The target is quinol monooxygenase YgiN from Sphingobium.

Target sequence: MTGIIVTQSNIFISRYPIKPGKRHAFLAIFNPLWQNATAFMQENANFVFYGFGRDPNVMVAIESYKNEEAVNAIRKTDAFKQLVSQMLDLCSGPMTMELFNGLEMGPDIFDVYAQGKSIVHPQTATNYAEFL

Starting minibinder sequence: SLAEELKKKFLTMNREEKKKFMEDLFKIAHKLLKSDSYEEVETAAQIYNALFWMFFADNDIEVHLDN

Modelled complex:
């Protein structure tokens, strides 16, 4: 399995607090999005992950984009805004987000990983892994 | 499947027809999504599948829904 190395791009982490019992409905919107976005993501994203953590009602999306301008253009469309609105109707509160800047100012964390060392960077708050 | 039939129908439409069709489908899918019926939510998933396909095929179509 070949990983993705993020060298310059921001990392966007969002959390959706889904209403109890509404997880199936939430994924009825969310899963088709990714099923149909493959070509767009191959062109414009470094990676996209989603899943659930310890709280089965909180969906976490972790995203990094090569071309943030193209992604922002999609996000501004009325159709995309409507889809987000319909997902948020299934949530018990607002989406929260964290934005991490790229690694341009620090050491290459991947080289540290390759040498069997791990450093928790206060500014990044995240270690990266390779995958495809 | 329902998603494939919706995609085929979409491709026969002009821009104004496409806009109206997507708007109607958003409303139908949203209503089905709120159902307690597992089958109705799965039908909504099929409609969202078609809608996302349409969106990535023609992503500048303006969609308006009332409150």
């Amino acid at each position: 399995m070949t990983g993705i190395i993020v060298t310059q791009s921001n990392i966007f982490i969002s959390r959706y607090p889904i209403k109890p019992g509404k997880r199936h409905a939430f994924l009825a919107i969310f899963n088709p999005l990714w099923q149909n976005a493959t070509a767009f993501m191959q062109e414009n994203a470094n990676f996209v992950f989603y899943g659930f953590g310890r709280d089965p009602n909180v969906m976490v999306a972790i995203e990094s984009y090569k071309n943030e301008e193209a992604v922002n253009a999609i996000r501004k469309t009325d159709a995309f805004k409507q889809l987000v609105s319909q997902m948020l109707d299934l949530c018990s509160g607002p989406m929260t987000m964290e934005l991490f800047n790229g690694l341009e100012m620090g050491p290459d964390i991947f080289d540290v990983y390759a040498q069997g060392k791990s450093i928790v960077h206060p500014q990044t708050a995240t270690n990266y892994a390779e995958f495809l | 499947s329902l998603a494939e039939e919706l995609k085929k129908k979409f491709l026969t439409m002009n821009r104004e027809e496409k806009k109206k069709f997507m708007e109607d489908l958003f409303k139908i899918a949203h209503k089905l999504l709120k159902s307690d019926s597992y089958e109705e939510v799965e039908t909504a998933a099929q409609i969202y599948n078609a809608l996302f396909w349409m969106f990535f095929a023609d992503n500048d179509i303006e969609v308006h829904l009332d409150n």

All structures and binding outcomes described here are computed predictions, not measurements.

## Trial 1: Trp53Met

Trp53, in the binder's third helix, only grazes target Asn36. With Trp53Met, predicted affinity is essentially unchanged, and the starting design remains the incumbent. Methionine makes the same marginal contact, suggesting that the large indole ring contributes little here.

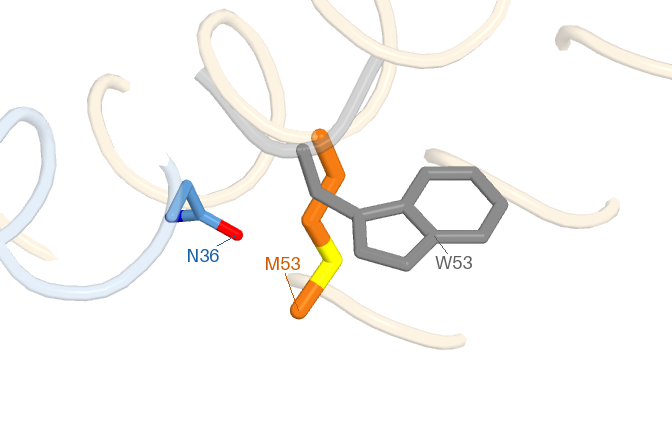
Trp53Met beside target Asn36, with the old side chain in gray, the new one in orange and target residues in blue. These views use one predicted model apiece and draw its polar contacts as dashes; some don't hold up in repeat predictions, and the text doesn't count them.

## Trial 2: Tyr38Glu

Tyr38Glu puts an acid in place of a third-helix ring that rests against target His24. The predicted effect is neutral, so the change is set aside. Glutamate hardly reaches His24 and some packing is lost elsewhere, but binder Lys34 gains a salt bridge to target Asp89, which may compensate.

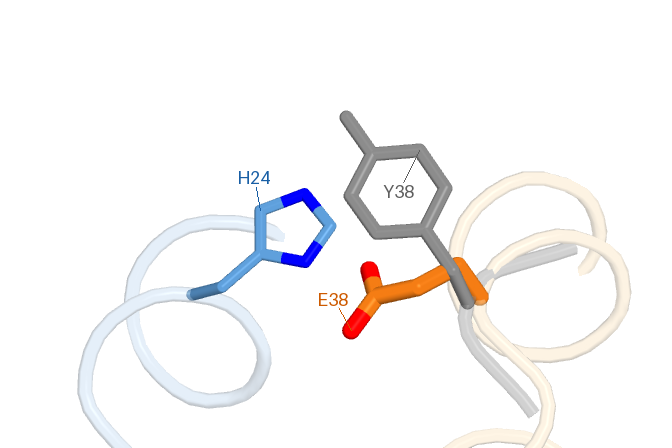
Tyr38Glu next to target His24.

## Trial 3: Tyr48Arg

Binder Tyr48, also in the third helix, lies against target Ile29, Pro32 and Leu83 and hydrogen-bonds to target Gln86. Predicted affinity decreases with Tyr48Arg, and tyrosine stays. The variant cannot be placed reliably on the target, so its contacts are unknown. A flexible, charged side chain is probably a poor substitute for a ring on this largely nonpolar patch.

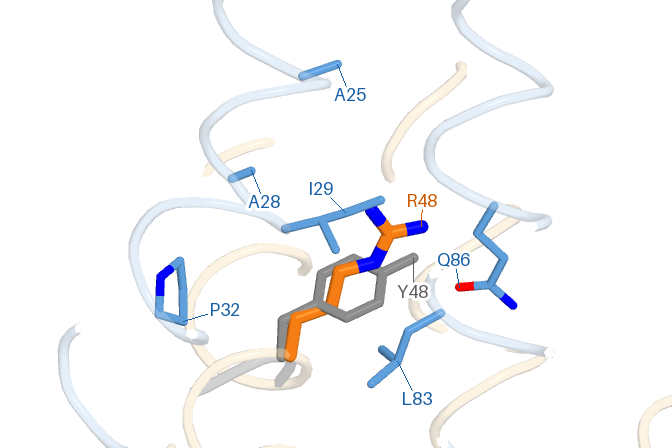
Tyr48Arg laid onto the incumbent's pose, with target Ala25, Ala28, Ile29, Pro32, Leu83 and Gln86.

## Trial 4: Phe56Ile

Late in the third helix, binder Phe56 contacts target Leu33, Asn36, Ala37 and Phe40. Phe56Ile leaves predicted affinity about level and is not kept. The variant's binding geometry is uncertain, so it is only a possibility that a smaller hydrophobic side chain serves the same patch.

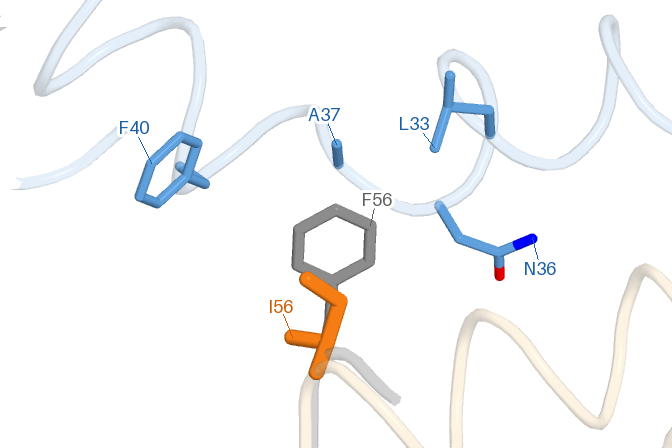
Phe56Ile with target Leu33, Asn36, Ala37 and Phe40.

## Trial 5: Leu33Lys

The binder's own Leu33, in its second helix, meets target Ala25, Ile29 and Leu90. The predicted effect of Leu33Lys is negative, and the incumbent stands. No dependable pose emerges, but a long, charged side chain plausibly fits badly among these nonpolar neighbours.

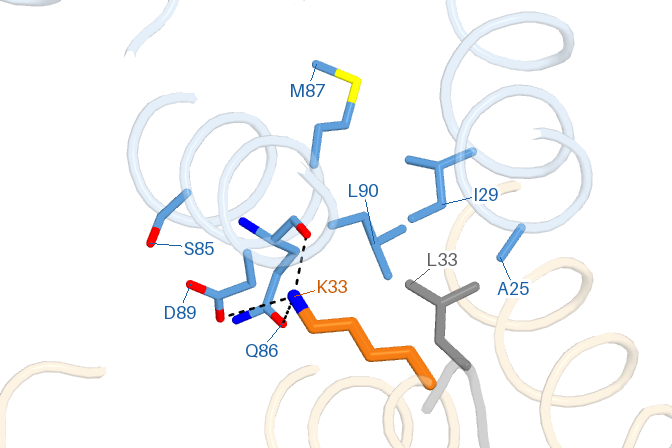
Leu33Lys near target Ala25, Ile29, Gln86, Asp89 and Leu90.

## Trial 6: Asn59Pro

Asn59Pro alters the loop after the binder's third helix, where asparagine touches target Ile74. Predicted affinity increases greatly, and this variant becomes the incumbent. Proline merely brushes target Thr77, and binder Phe56 loses contact with target Leu33, so the contacts do not explain the gain. Proline restricts backbone rotation and may hold the loop in a shape suited to binding.

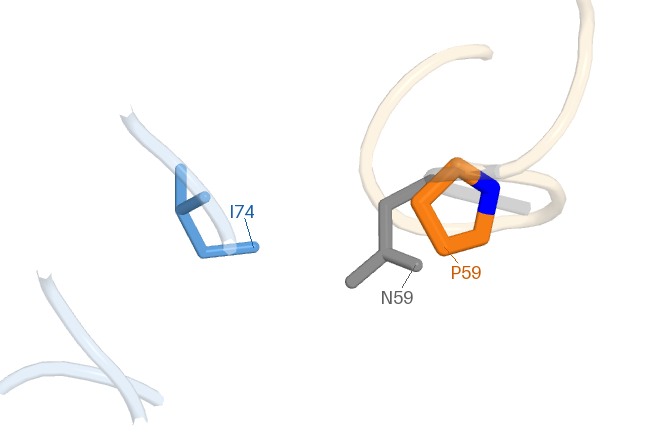
Asn59Pro beside target Ile74.

## Trial 7: Leu33Arg

In the new incumbent, binder Leu33 sits against target Ala25 and Leu90. Leu33Arg has a strongly negative predicted effect and is dropped. Arginine turns to other target residues, hydrogen-bonding to Ser85, lying along Gln86 and forming a salt bridge with Asp89. Meanwhile, binder His30 loses its hydrogen bond to Asp89, and binder Phe26 loses contacts with target Gln82 and Gln86. The new polar interactions apparently cannot repay the lost packing and the disturbance nearby.

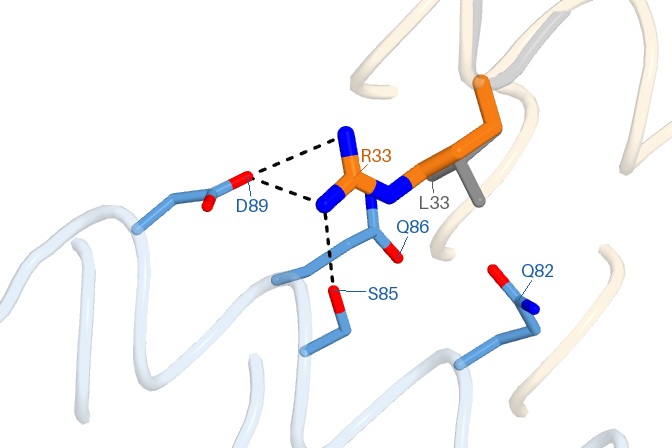
Leu33Arg with target Gln82, Ser85, Gln86 and Asp89, the old binder laid onto the new pose.

## Trial 8: Met22Ile

Met22, in the binder's second helix, makes only glancing contact with target Ala79. With Met22Ile, predicted affinity decreases, so methionine is retained. Isoleucine has no consistent target contact, and the backbone hydrogen bond between binder Phe26 and target Gln86 disappears. The cost may be indirect, since a side chain that branches close to the backbone can alter how a helix packs.

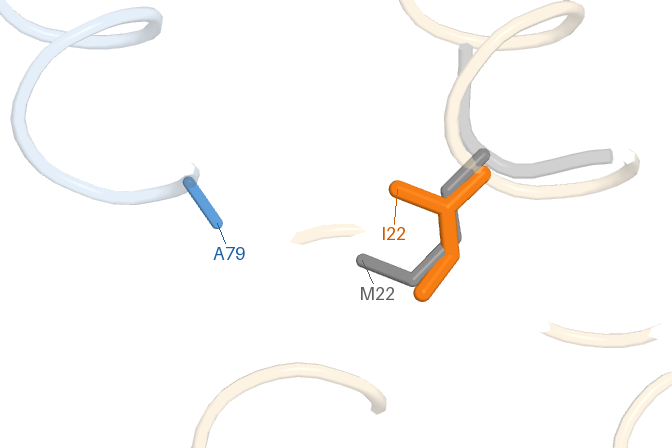
Met22Ile near target Ala79.

## Trial 9: Leu33Ala

Leu33Ala shortens the binder side chain that contacts target Ala25 and Leu90. Predicted affinity holds about steady, and the incumbent keeps leucine. Alanine retains just a light touch on Ala25. Leucine's packing therefore looks dispensable, and lysine and arginine more likely suffer from the length or charge they introduce.

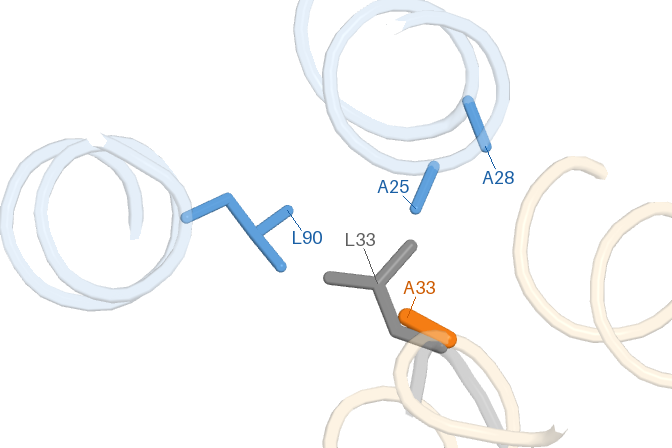
Leu33Ala with target Ala25, Ala28 and Leu90.

## Trial 10: Ala45Glu

From the third helix, binder Ala45 rests on target Ala28. Ala45Glu makes no appreciable difference to predicted affinity and is not carried forward. Glutamate keeps that contact and also reaches target Pro32. There seems to be room for a longer side chain, but the carboxylate gains no hydrogen bond or salt bridge.

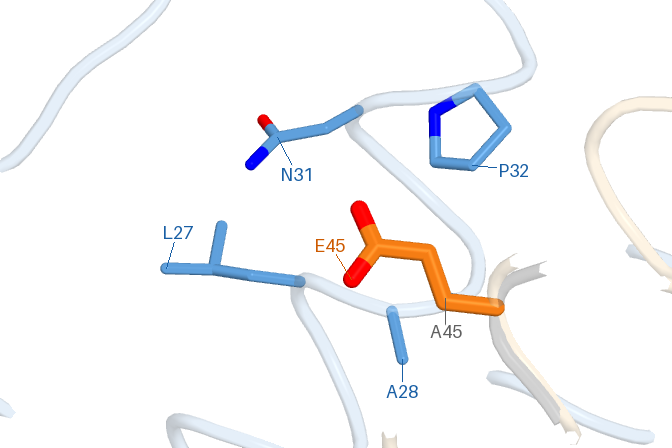
Ala45Glu alongside target Leu27, Ala28, Asn31 and Pro32.

## Trial 11: Phe55Ala

Phe55Ala removes a third-helix ring that contacts target Ile74, Thr77, Ala79 and Phe80. The predicted effect is positive, and the change joins Pro59 in the incumbent. Alanine itself scarcely meets Ala79, but binder Phe52 now reaches Phe80, binder Phe56 reaches Ile74, and binder Asn49 adds a hydrogen bond to target Asn36. Although some packing earlier in the helix is lost, removing the ring may let this end settle more comfortably against the target.

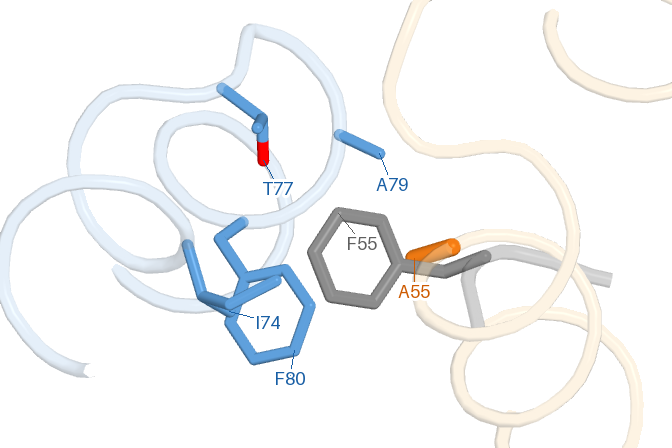
Phe55Ala with target Ile74, Thr77, Ala79 and Phe80.

## Trial 12: Phe52Ser

One helical turn earlier, binder Phe52 is surrounded by target Ile29, Pro32, Leu33, Asn36, Phe80 and Leu83. Phe52Ser increases predicted affinity and is adopted. Serine touches target Leu33 and hydrogen-bonds to Asn36 and the backbone of Pro32. The ring may have been crowding the interface despite its extensive contacts. This trial alone cannot separate the effect of smaller size from that of the hydrogen bonds.

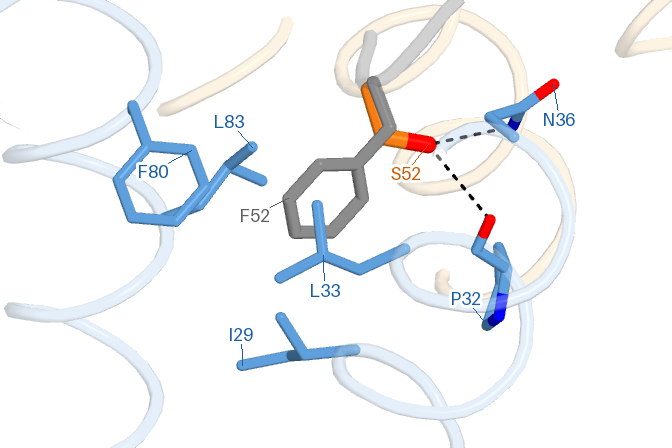
Phe52Ser among target Ile29, Pro32, Leu33, Asn36, Phe80 and Leu83.

## Trial 13: Phe26His

In the second helix, binder Phe26 covers target Ala79, Gln82 and Leu83. For Phe26His the predicted effect is negative, leaving the incumbent in place. Histidine keeps Gln82 and Leu83 but loses Ala79. Hydrogen bonds from binder His30 to target Asp89 and from binder Val63 to target Asp78 also go. A smaller, more polar ring seems to match this surface less well.

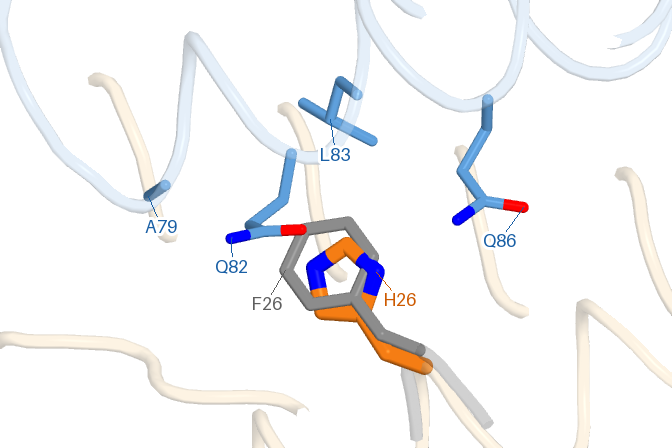
Phe26His with target Ala79, Gln82, Leu83 and Gln86.

## Trial 14: Phe26Asn

Phe26Asn substitutes a short amide for the same ring over target Ala79, Gln82 and Leu83. Predicted affinity decreases, and the change is discarded. Asparagine hydrogen-bonds to target Gln86 but gives up the ring's packing, while binder His30 loses its hold on target Gln86 and Asp89. The polar contact appears insufficient to replace the nonpolar coverage.

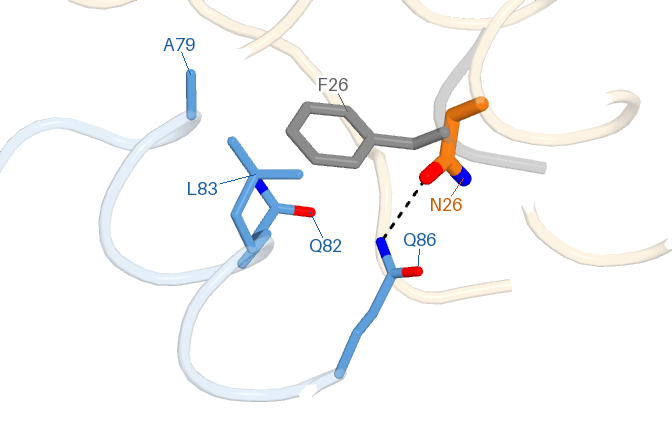
Phe26Asn beside target Ala79, Gln82, Leu83 and Gln86.

## Trial 15: Ser52Ala

Binder Ser52 touches target Leu33 and hydrogen-bonds to target Pro32 and Asn36; Ser52Ala removes its hydroxyl. The predicted effect is neutral, and serine remains. Alanine nestles against target Leu33 and Asn36 without those bonds, and binder Asn49 also loses a hydrogen bond to Asn36. This points to small size as the likely main advantage over phenylalanine.

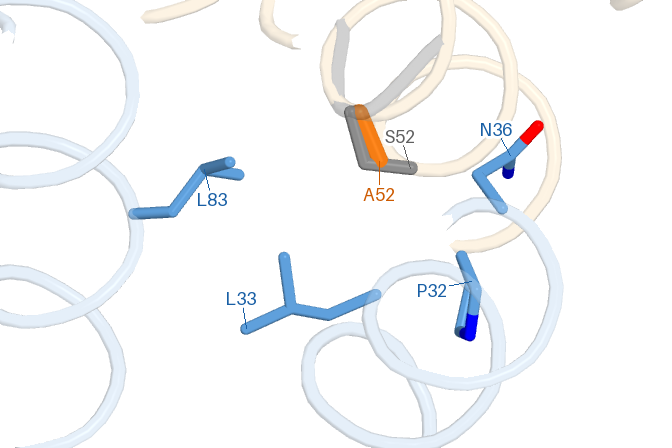
Ser52Ala with target Pro32, Leu33, Asn36 and Leu83.

## Trial 16: Phe26Thr

Phe26Thr places a small, branched alcohol where the binder's ring meets target Ala79, Gln82 and Leu83. The result is a decrease in predicted affinity, so phenylalanine stays. Threonine only skims target Gln86, and binder His30 again loses its bond to target Asp89. Together with histidine and asparagine, this suggests that a large nonpolar ring both covers the patch and helps position His30.

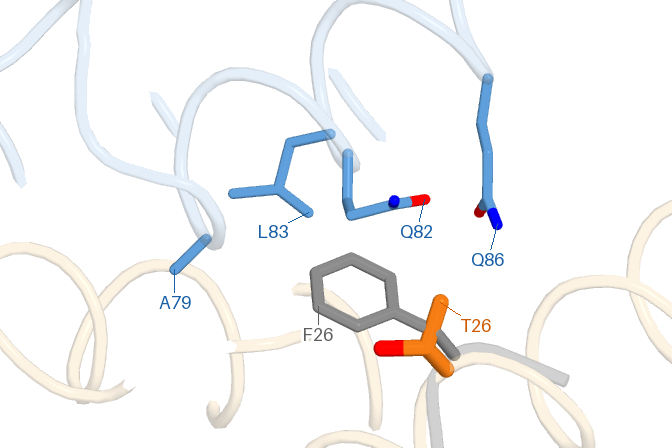
Phe26Thr near target Ala79, Gln82, Leu83 and Gln86.

## Trial 17: Leu65Tyr

Leu65, in the binder's tail, leans on target Gln82. Predicted affinity is much the same with Leu65Tyr, which is not adopted. Tyrosine keeps the contact and adds a backbone hydrogen bond to Gln82, while binder Asn67 gains hydrogen bonds to target Gln82, Ser85 and Gln86. Such bonds may yield little because they compete with water and require a flexible tail to become ordered.

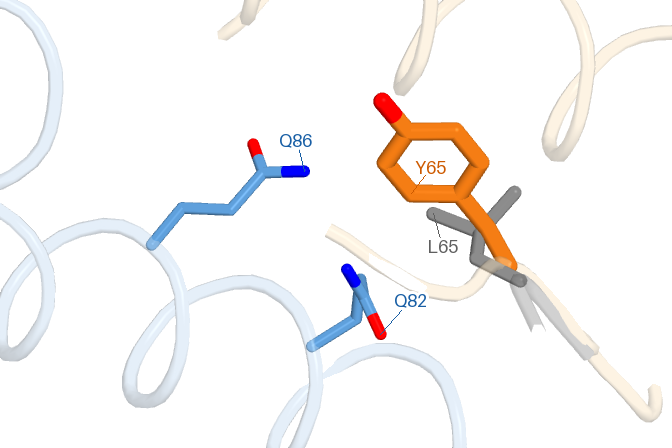
Leu65Tyr next to target Gln82 and Gln86.

## Trial 18: Leu33Phe

Leu33Phe enlarges the binder side chain that, in this incumbent, contacts target Ala25, Ile29 and Leu90. Predicted affinity decreases sharply, and leucine is retained. Phenylalanine keeps those partners and adds target Ala28, but binder Tyr38 and Val41 lose target His24, and binder His30 loses its bond to target Asp89. The ring probably acts as a wedge, which would make excess size a problem shared with lysine and arginine.

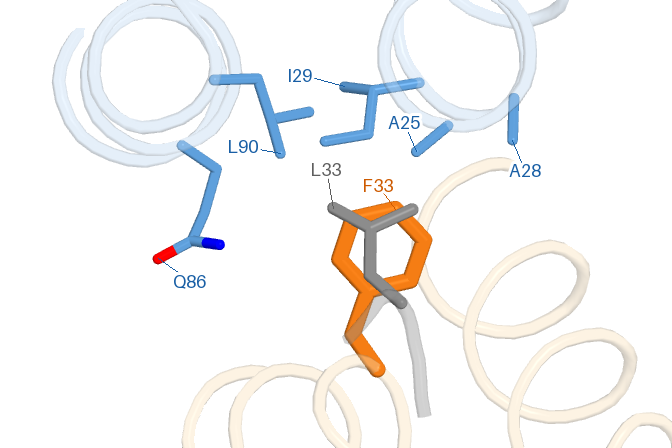
Leu33Phe among target Ala25, Ala28, Ile29, Gln86 and Leu90.

## The best design and what the predictions favor

The best design of the series carries Asn59Pro, Phe55Ala and Phe52Ser. Its predicted affinity is far above that of the start, and its interface is modelled with confidence.

Final sequence: SLAEELKKKFLTMNREEKKKFMEDLFKIAHKLLKSDSYEEVETAAQIYNALSWMAFADPDIEVHLDN

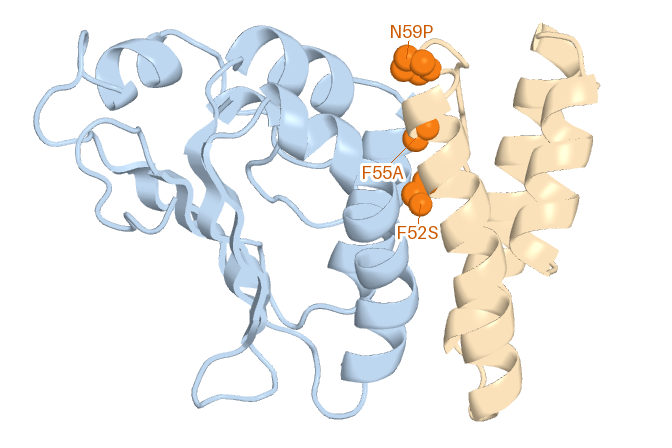
The whole final complex, with the target in pale blue, the binder in pale orange and side chains that differ from the start as orange spheres.

The predictions favor aromatic side chains at binder positions 26 and 48. Phe26 covers target Ala79, Gln82 and Leu83, while Tyr48 lies on target Ile29 and Leu83 and hydrogen-bonds to target Gln86. Smaller polar residues at 26 and arginine at 48 are disfavored. Binder Phe56 contacts target Asn36, Ala37, Phe40 and Ile74, though isoleucine does about as well in the starting design. Binder His30 and Asn49 supply hydrogen bonds to target Asp89 and Asn36 respectively, but neither is varied, so their importance is untested.

Elsewhere the predictions favor limited bulk: serine or alanine at binder position 52, alanine at 55, and leucine or alanine at 33, where lysine and especially arginine and phenylalanine are best avoided. Proline at 59 gives the largest predicted gain, possibly by shaping the loop. The changes tried at 38, 45, 53 and 65 make little difference, even when they add contacts. As modelled, this target prefers a binder that keeps its rings against target Leu83 and uses small side chains where the two surfaces appear to need room to meet.